The target is a LuxR family transcriptional regulator from Rhizobium.

Target sequence: MKIAMLSPFERTCLHWISRGWTVADIALIEGKDTAEIQACVERAVISLNADSVEQALEKMKLTRSD

Starting antibody Fv, with heavy (HC) and light (LC) chains each numbered sequentially: VH: QVQLVQSGAEVKKPGSSVKVSCKASGGTFNNYAISWVRQAPGQGLEWMGWITPIYGTANYAQKFQGRVIITADESSNTAYMELNSLKSEDTAVYYCAKLYNPNKKGRKEPGPITLDIWGQGTMVTVSS VL: DIVLTQTPLSLPVSLGDQASISCRSSQSLVNSDGYTFLHWYLQKPGQSPKLLIYKVSNRASGVPDRFSGSGSGTDFTLKISRVEAEDLGVYFCSQLVFESPMTFGAGTKLELK

Backbone model:
């Protein structure tokens, strides 16, 4: 399992999505472009070997106890 | 319910630095974004910057870029604002405040960011 | 930076009066999605500011319906239909539009005649 391969910012983006924030909300609060946030989420999904954002979030929950 | 409690008042000399703390209780600290706003005596409000503790990198107002350092410590649920090279015009009450997005849940559009919970304020006096 | 100009700076009233406070911005506060990011805060004497109105006209939780906000583009108004003693203090408008730093108006002090 490659969950330790997520960058800090990738973890941050998935965290905010799990809280119900939109890509636009994340871009505003983190001071970045919406395209940058979208790309970050896509990379995180791929890095977690997930088929969807929802599956990626489920995998993150299994690794948050560190 | 979220509460923000700040450190006590400070008296500082010009050229020194001050570090104000803001301890959060109630809720999960990594779900917060913490903003710092100051108010000079008899004056309006001035935004300084904010931090999302989960990421740990701050965003600064251009006026304060290079003089202010905003940090967060997840283990103590505490955000910090350090202002360097103090001048007499830095005399103010410094507030921390939680950013709130009132358009959460089911919204796909950008929501406004407002400051819904404020700390009690920390008076910083800069005098020789 | 977006400048918010409030008028008047001081507003003397009697209890029960209607009060009206203006906020004018140096540029449009409407984003590309049509939302207007103009907010109002009240700072009572000796207290921290509290959110009163967000996105022009939406009352924050616990805010009485005697408070109303209106406006569009660059011109905004906060009205209090019947001023109560607890409404006294300084009212600030504020904005946070994408790519601009958060800014505040200079404040309007609502005070007894």
């Amino acid at each position: 399992m490659k969950i330790a391969m997520l960058s800090p910012f990738e973890r941050t983006c998935l965290h905010w999505i799990s809280r119900g924030w939109t890509v636009a909300d994340i871009a505003l609060i983190e001071g970045k472009d919406t395209a940058e946030i979208q790309a970050c989420v896509e990379r995180a999904v791929i890095s977690l070997n997930a088929d969807s954002v929802e599956q990626a979030l489920e995998k993150m929950k299994l690794t948050r106890s560190d | 319910q979220v509460q923000l409690v700040q450190s006590g008042a400070e008296v500082k000399k010009p050229g020194s630095s001050v570090k104000v703390s803001c301890k959060a209780s109630g809720g999960t600290f990594n779900n917060y974004a913490i903003s710092w706003v100051r108010q000079a005596p008899g004056q309006g409000l001035e935004w300084m910057g904010w931090i999302t503790p989960i990421y740990g990198t701050a965003n600064y107002a251009q006026k304060f870029q290079g003089r202010v350092i905003i940090t967060a410590d997840e283990s103590s649920n505490t955000a910090y604002m350090e202002l360097n090279s103090l001048k007499s015009e830095d005399t103010a009450v410094y507030y921390c405040a939680k950013l709130y997005n009132p358009n959460k849940k089911g919204r796909k559009e950008p929501g406004p960011i407002t400051l819904d919970i404020w700390g009690q304020g920390t008076m910083v006096t800069v005098s020789s | 930076d977006i400048v918010l100009t409030q008028t008047p700076l001081s507003l003397p009233v009697s209890l029960g009066d209607q009060a009206s406070i203006s906020c004018r911005s140096s540029q449009s506060l409407v984003n590309s999605d049509g939302y207007t990011f103009l907010h109002w805060y009240l700072q009572k004497p000796g207290q921290s500011p509290k959110l009163l109105i967000y996105k022009v006209s939406n009352r924050a939780s616990g805010v009485p319906d005697r408070f109303s906000g209106s406006g569009s583009g660059t011109d905004f108004t906060l009205k209090i239909s019947r001023v109560e003693a607890e409404d006294l203090g300084v009212y600030f408008c504020s904005q946070l539009v994408f790519e601009s730093p958060m800014t505040f108006g200079a404040g309007t002090k609502l005070e007894l005649k």

All structures and outcomes here are computed predictions, untested by experiment.

## Mutant 1

HC Thr52 to Ala with HC Leu99 to Ser is predicted to impair binding. In the starting design, both residues rest against target Ile29, and Thr52 also contacts target Trp16 and hydrogen-bonds to target Glu30. The mutant cannot be placed reliably, but alanine cannot make that bond, and both smaller side chains probably give up packing. The starting design remains the running best.

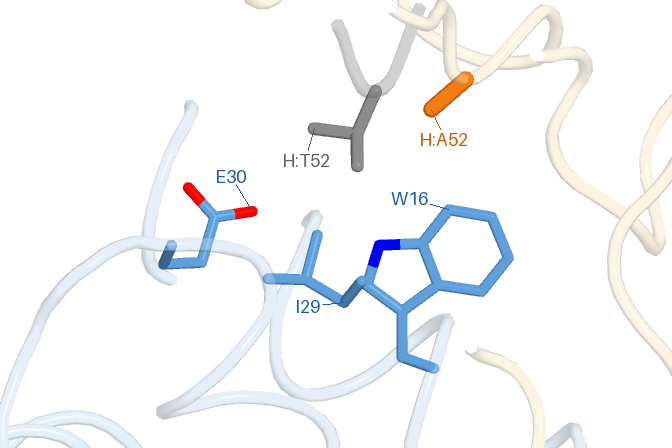
HC Thr52 to Ala, with the old side chain gray, the new one orange, and target Trp16, Ile29 and Glu30 blue. Throughout, dashed lines are the polar contacts of just the one model drawn; only those that persist from model to model count as bonds in the text.

## Mutant 2

Together, HC Thr52 to Arg, Tyr55 to Phe and Arg107 to Asn are predicted to impair binding. Beforehand, HC Tyr55 lies against target Phe9, Thr12 and Glu30, while HC Arg107 only grazes target Thr22. The new contacts are uncertain, though arginine may be too long for the threonine's site.

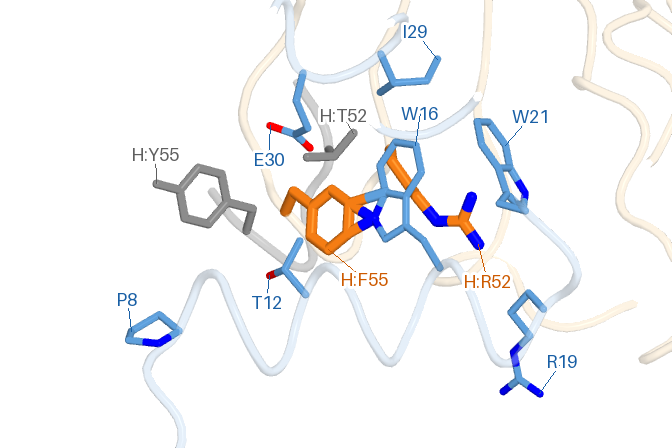
HC Tyr55 to Phe and Thr52 to Arg near target Thr12, Trp16, Ile29 and Glu30.

## Mutant 3

HC Tyr55 to Ser is predicted to improve binding. This CDR-H2 position trades ring packing against target Phe9, Thr12 and Glu30 for a hydrogen bond to Glu30. A small hydroxyl donor seems to suit the carboxylate better than a bulky ring does. Elsewhere, HC Trp50 gains contact with target Leu28, and HC Leu99 loses its packing against target Ile29. This mutant becomes the running best.

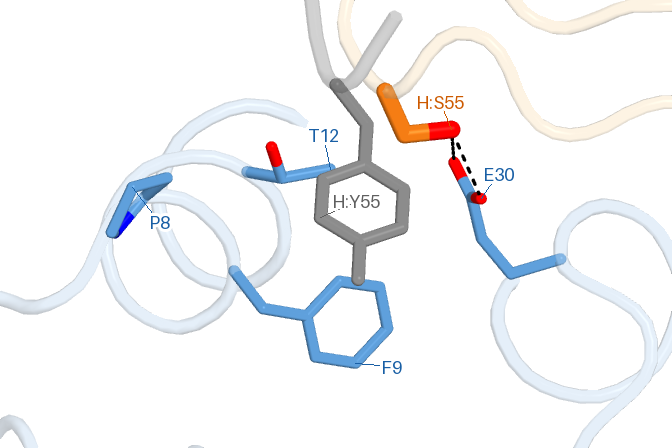
HC Tyr55 to Ser beside target Pro8, Phe9, Thr12 and Glu30.

## Mutant 4

Combining HC Asn30 to Asp, Asn59 to Tyr and Pro110 to Met is predicted to impair binding severely. In the running best, HC Asn30 hydrogen-bonds through its backbone to target His15, HC Asn59 bonds to the backbone of target Ile29, and HC Pro110 skims target Thr22 and Asp25. No dependable complex emerges, so the cause is unresolved.

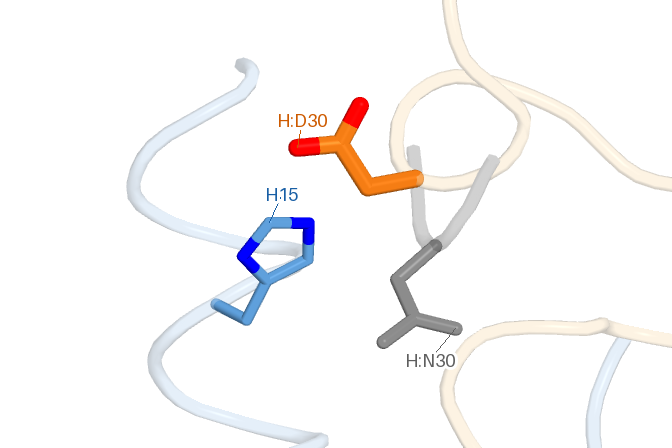
HC Asn30 to Asp next to target His15.

## Mutant 5

On its own, HC Asn31 to Leu is predicted to impair binding greatly. This CDR-H1 asparagine hydrogen-bonds to target His15 and leans on target Arg19. The mutant's placement is unclear, but leucine is similar in size and has no polar group, which suggests that the hydrogen bond matters.

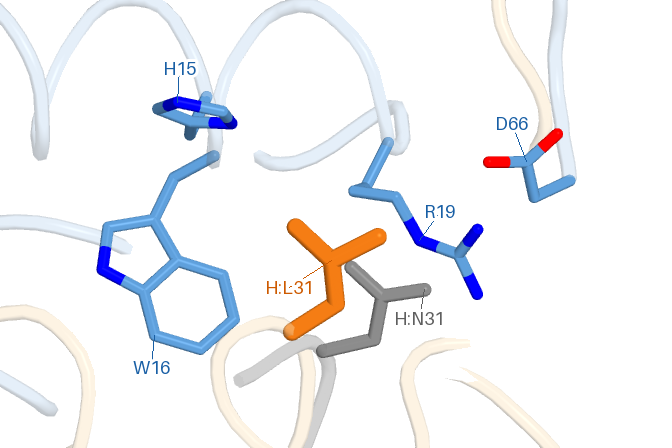
HC Asn31 to Leu near target His15, Trp16 and Arg19.

## Mutant 6

The mutations HC Thr52 to Met, Lys105 to Tyr and Arg107 to Asn are predicted to impair binding. HC Met52 keeps contact with target Trp16 and Ile29 but loses the Glu30 hydrogen bond, and the bond from HC Asn30 to target His15 also disappears. HC Tyr105 gains packing against target Ile17, Ser18, Glu54 and Leu57, while position 107 stays marginal. New peripheral packing apparently cannot offset the lost central bonds.

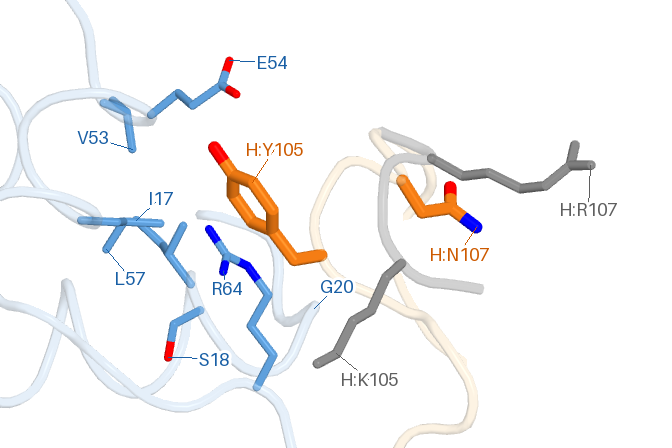
HC Lys105 to Tyr and Arg107 to Asn with target Ile17, Ser18, Glu54 and Leu57.

## Mutant 7

Pairing HC Asn31 to Asp with HC Asn59 to Ser is predicted to improve binding. Aspartate keeps the hydrogen bond to target His15 and adds a salt bridge to target Arg19. Serine gives up the bond to the target Ile29 backbone, and HC Asn101 loses one to target Asp25. The salt bridge is a plausible contributor, though it is not tested alone. Both mutations carry forward.

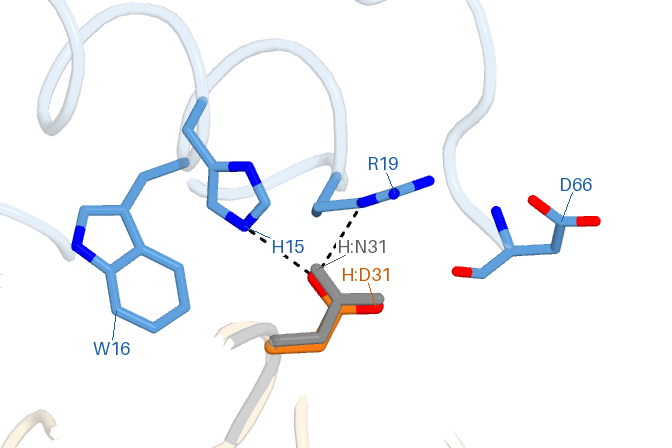
HC Asn31 to Asp near target His15, Trp16 and Arg19.

## Mutant 8

HC Tyr32 to Phe, HC Ser59 to Gln and LC Phe98 to Asp are jointly predicted to improve binding. Both HC positions make only glancing contact before and after. LC Asp98 abandons the ring's packing against target Ala24, Asp25 and Leu28, and HC Thr57 loses a hydrogen bond to target Glu30. These contacts do not explain the gain. All three mutations join the running best.

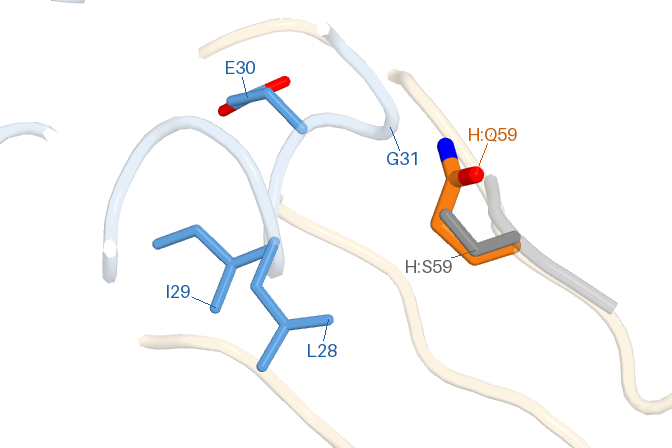
HC Ser59 to Gln beside target Leu28, Ile29, Glu30 and Gly31.

## Mutant 9

With HC Asp31 to Asn, Gly111 to Ala and Ile113 to Met, binding is predicted to improve. In CDR-H3, Ala111 keeps its backbone hydrogen bond to target Asp25 and adds packing against target Trp21. Flexible HC Met113 retains target Trp21 and Leu28 and also reaches Asp25 and Ile29. HC Pro102 settles onto target Gly20 and Trp21 as HC Asn101 withdraws.

Fuller nonpolar packing may outweigh two costs at target Arg19: the lost salt bridge and the approach of positively charged HC Lys104. This mutant is the new running best.

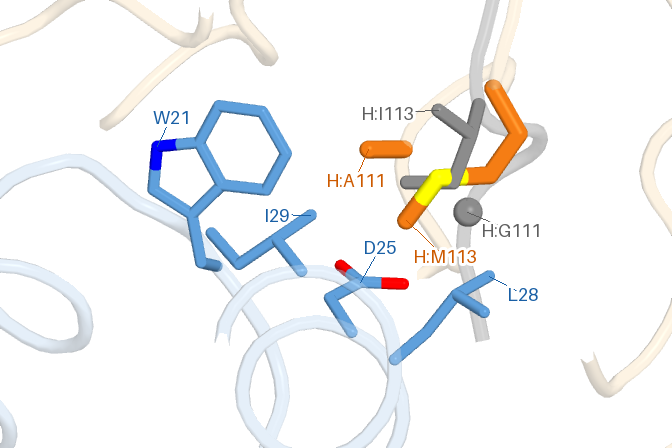
HC Ile113 to Met and Gly111 to Ala with target Trp21, Asp25, Leu28 and Ile29.

## Mutant 10

HC Ser55 to Asp with LC Asp98 to Ser is predicted to impair binding sharply. HC Asp55 contacts target Thr12 but puts a negative charge beside target Glu30, where serine made a hydrogen bond. HC Thr52 also loses packing against that glutamate. Repulsion is the likely problem, since LC position 98 hardly meets the target in either form.

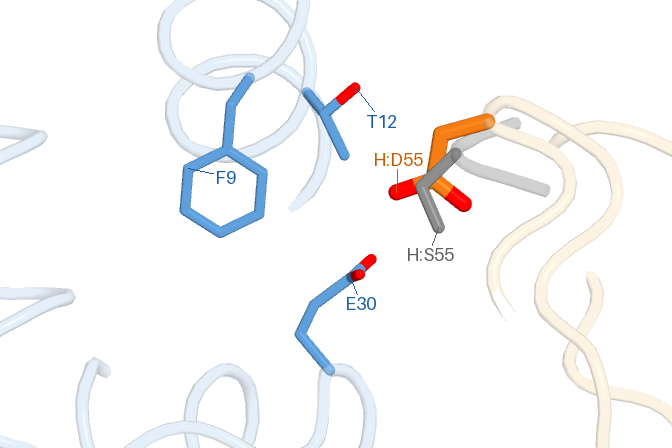
HC Ser55 to Asp near target Phe9, Thr12 and Glu30.

## Mutant 11

HC Pro102 to Val, LC Asp98 to Phe and LC Pro101 to Glu are predicted to impair binding greatly. Valine loses proline's contacts with target Gly20 and Trp21, and HC Ala111 leaves Trp21 too. LC Phe98 regains target Ala24 and Leu28, and packing around target Ile29 grows, while LC position 101 has no lasting contact either way. The rigid HC proline may help shape CDR-H3 around Trp21.

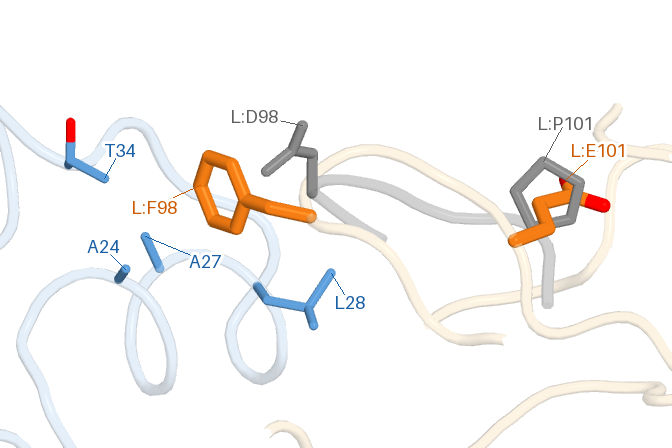
LC Asp98 to Phe and Pro101 to Glu with target Ala24, Ala27, Leu28 and Thr34.

## Mutant 12

HC Tyr100 to Leu is predicted to leave binding essentially unchanged. Either side chain merely brushes target Trp21, so the ring seems to add little. The running best keeps tyrosine.

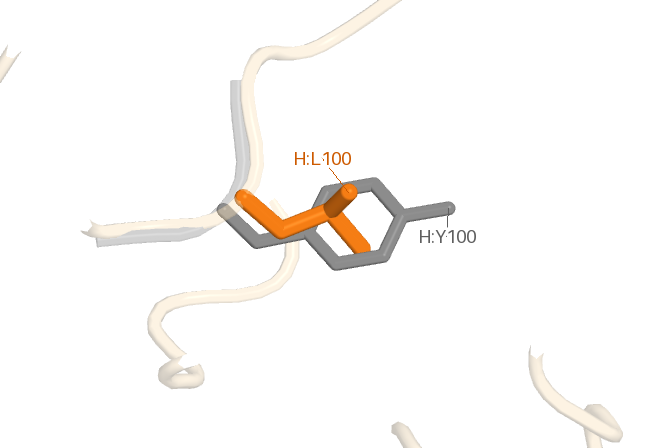
HC Tyr100 to Leu, with no target residue close enough to be drawn.

## Mutant 13

Introducing HC Asn30 to Trp, Tyr100 to Thr and Pro102 to Lys is predicted to impair binding severely. The modelled complex is too uncertain to read. Added bulk near target His15 could contribute, as could replacing the proline that covers target Gly20 and Trp21.

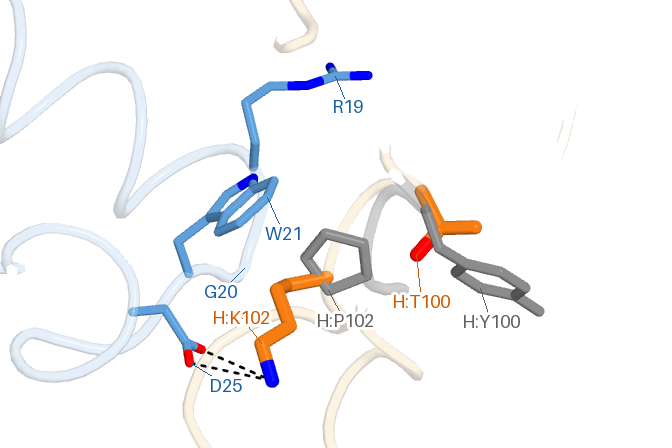
HC Pro102 to Lys and Tyr100 to Thr near target Arg19, Gly20, Trp21 and Asp25.

## Mutant 14

As a set, HC Phe32 to Met, HC Ile54 to Met and LC Asp98 to Gly are predicted to impair binding strongly. HC Met54 keeps isoleucine's contact with target His15 but loses Trp16, and HC Lys104 leaves target Arg19. The other mutated positions remain marginal, so branched isoleucine may fit this helix better than methionine.

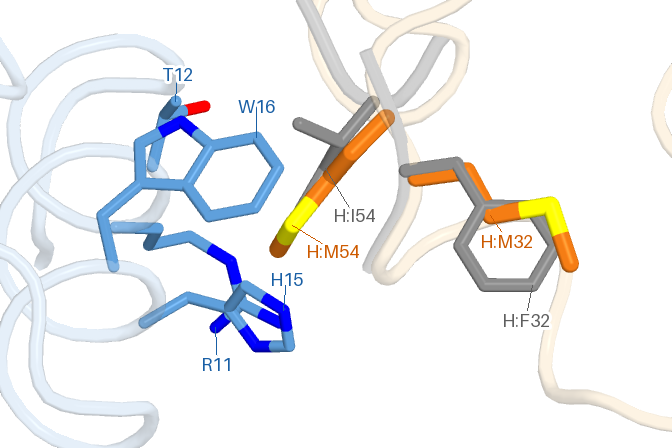
HC Ile54 to Met and Phe32 to Met with target Arg11, Thr12, His15 and Trp16.

## Mutant 15

HC Asn31 to His, Tyr100 to Phe and Asn101 to Tyr are predicted to impair binding greatly. The first replaces a hydrogen-bond partner of target His15, and the others lie at the fringe of target Trp21. Rings may crowd the two asparagine sites, but there is no trustworthy structure to confirm this.

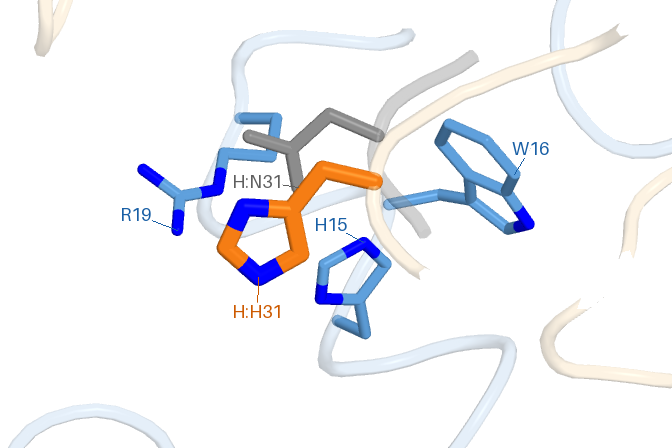
HC Asn31 to His beside target His15, Trp16 and Arg19.

## Mutant 16

The combination of HC Ser55 to Val, HC Asn101 to Leu and LC Leu96 to Lys is predicted to impair binding severely. Its arrangement on the target is unresolved. Valine cannot reproduce serine's hydrogen bond to target Glu30, and lysine brings charge where LC Leu96 meets target Leu28, so either could be costly.

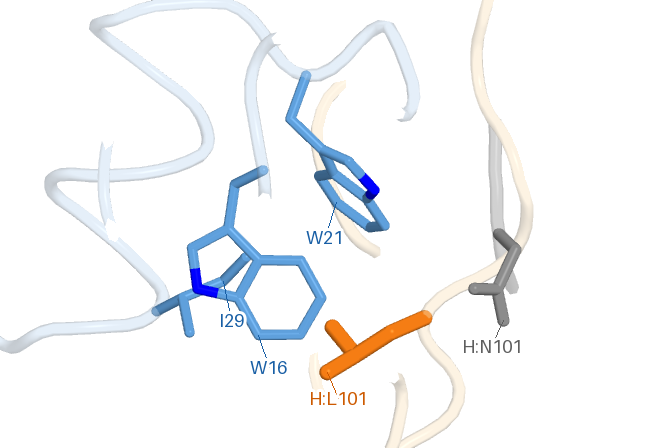
HC Asn101 to Leu near target Trp16, Trp21 and Ile29.

## Mutant 17

HC Phe32 to Tyr, Ser55 to Tyr and Thr57 to Asn are predicted to impair binding. HC Tyr55 exchanges the bond to target Glu30 for packing against target Pro8, Phe9 and Thr12. HC Asn57 gains hydrogen bonds to Glu30, while HC Gln59 loses packing against target Gly31. The result fits the preference for serine seen in mutant 3.

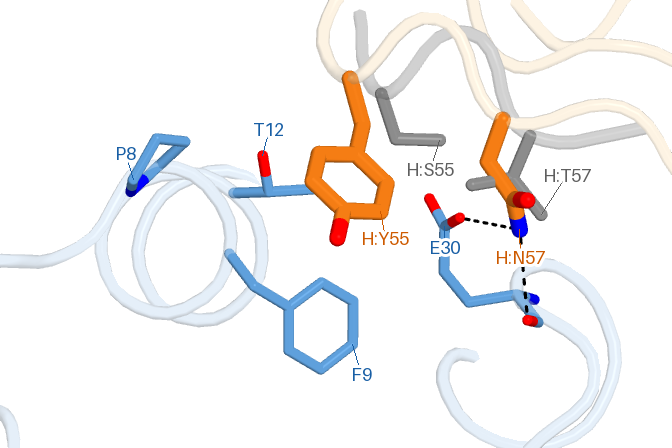
HC Ser55 to Tyr and Thr57 to Asn with target Pro8, Phe9, Thr12 and Glu30.

## What the target wants

Mutant 9 is the overall best, with predicted binding far better than that of the starting design. It carries HC Phe32, Ser55, Gln59, Ala111 and Met113, plus LC Asp98.

Final sequence: VH: QVQLVQSGAEVKKPGSSVKVSCKASGGTFNNFAISWVRQAPGQGLEWMGWITPISGTAQYAQKFQGRVIITADESSNTAYMELNSLKSEDTAVYYCAKLYNPNKKGRKEPAPMTLDIWGQGTMVTVSS VL: DIVLTQTPLSLPVSLGDQASISCRSSQSLVNSDGYTFLHWYLQKPGQSPKLLIYKVSNRASGVPDRFSGSGSGTDFTLKISRVEAEDLGVYFCSQLVDESPMTFGAGTKLELK

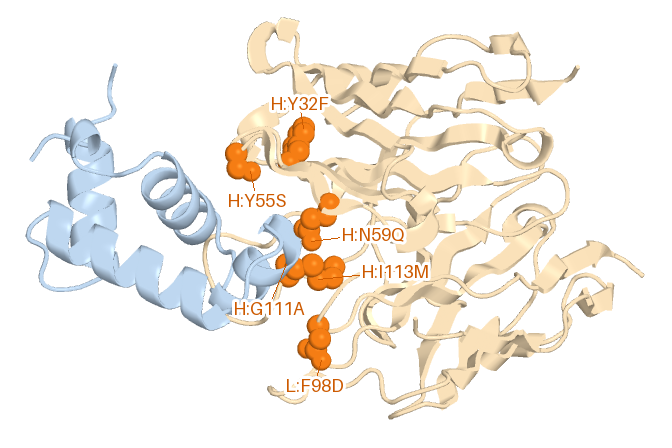
The final complex, with the target pale blue, the binder pale orange and side chains that differ from the start as orange spheres.

The predictions favor compact polar side chains at the hydrogen-bonding sites: HC Thr52 and Ser55 for target Glu30, and Asn or Asp at HC position 31 for target His15 and Arg19. They favor nonpolar packing around these, with HC Ile54 against target His15 and Trp16, HC Pro102, Ala111 and Met113 around target Trp21, and HC Trp50 and LC Leu96 on the patch formed by target Leu28 and Ile29.

They disfavor leucine at HC position 31, bulk or negative charge at HC position 55, and replacing HC Thr52, Ile54 or Pro102. Of these preferences, only serine over tyrosine at 55 and asparagine over leucine at 31 rest on single mutations. The others are inferred from combined mutations and modelled contacts.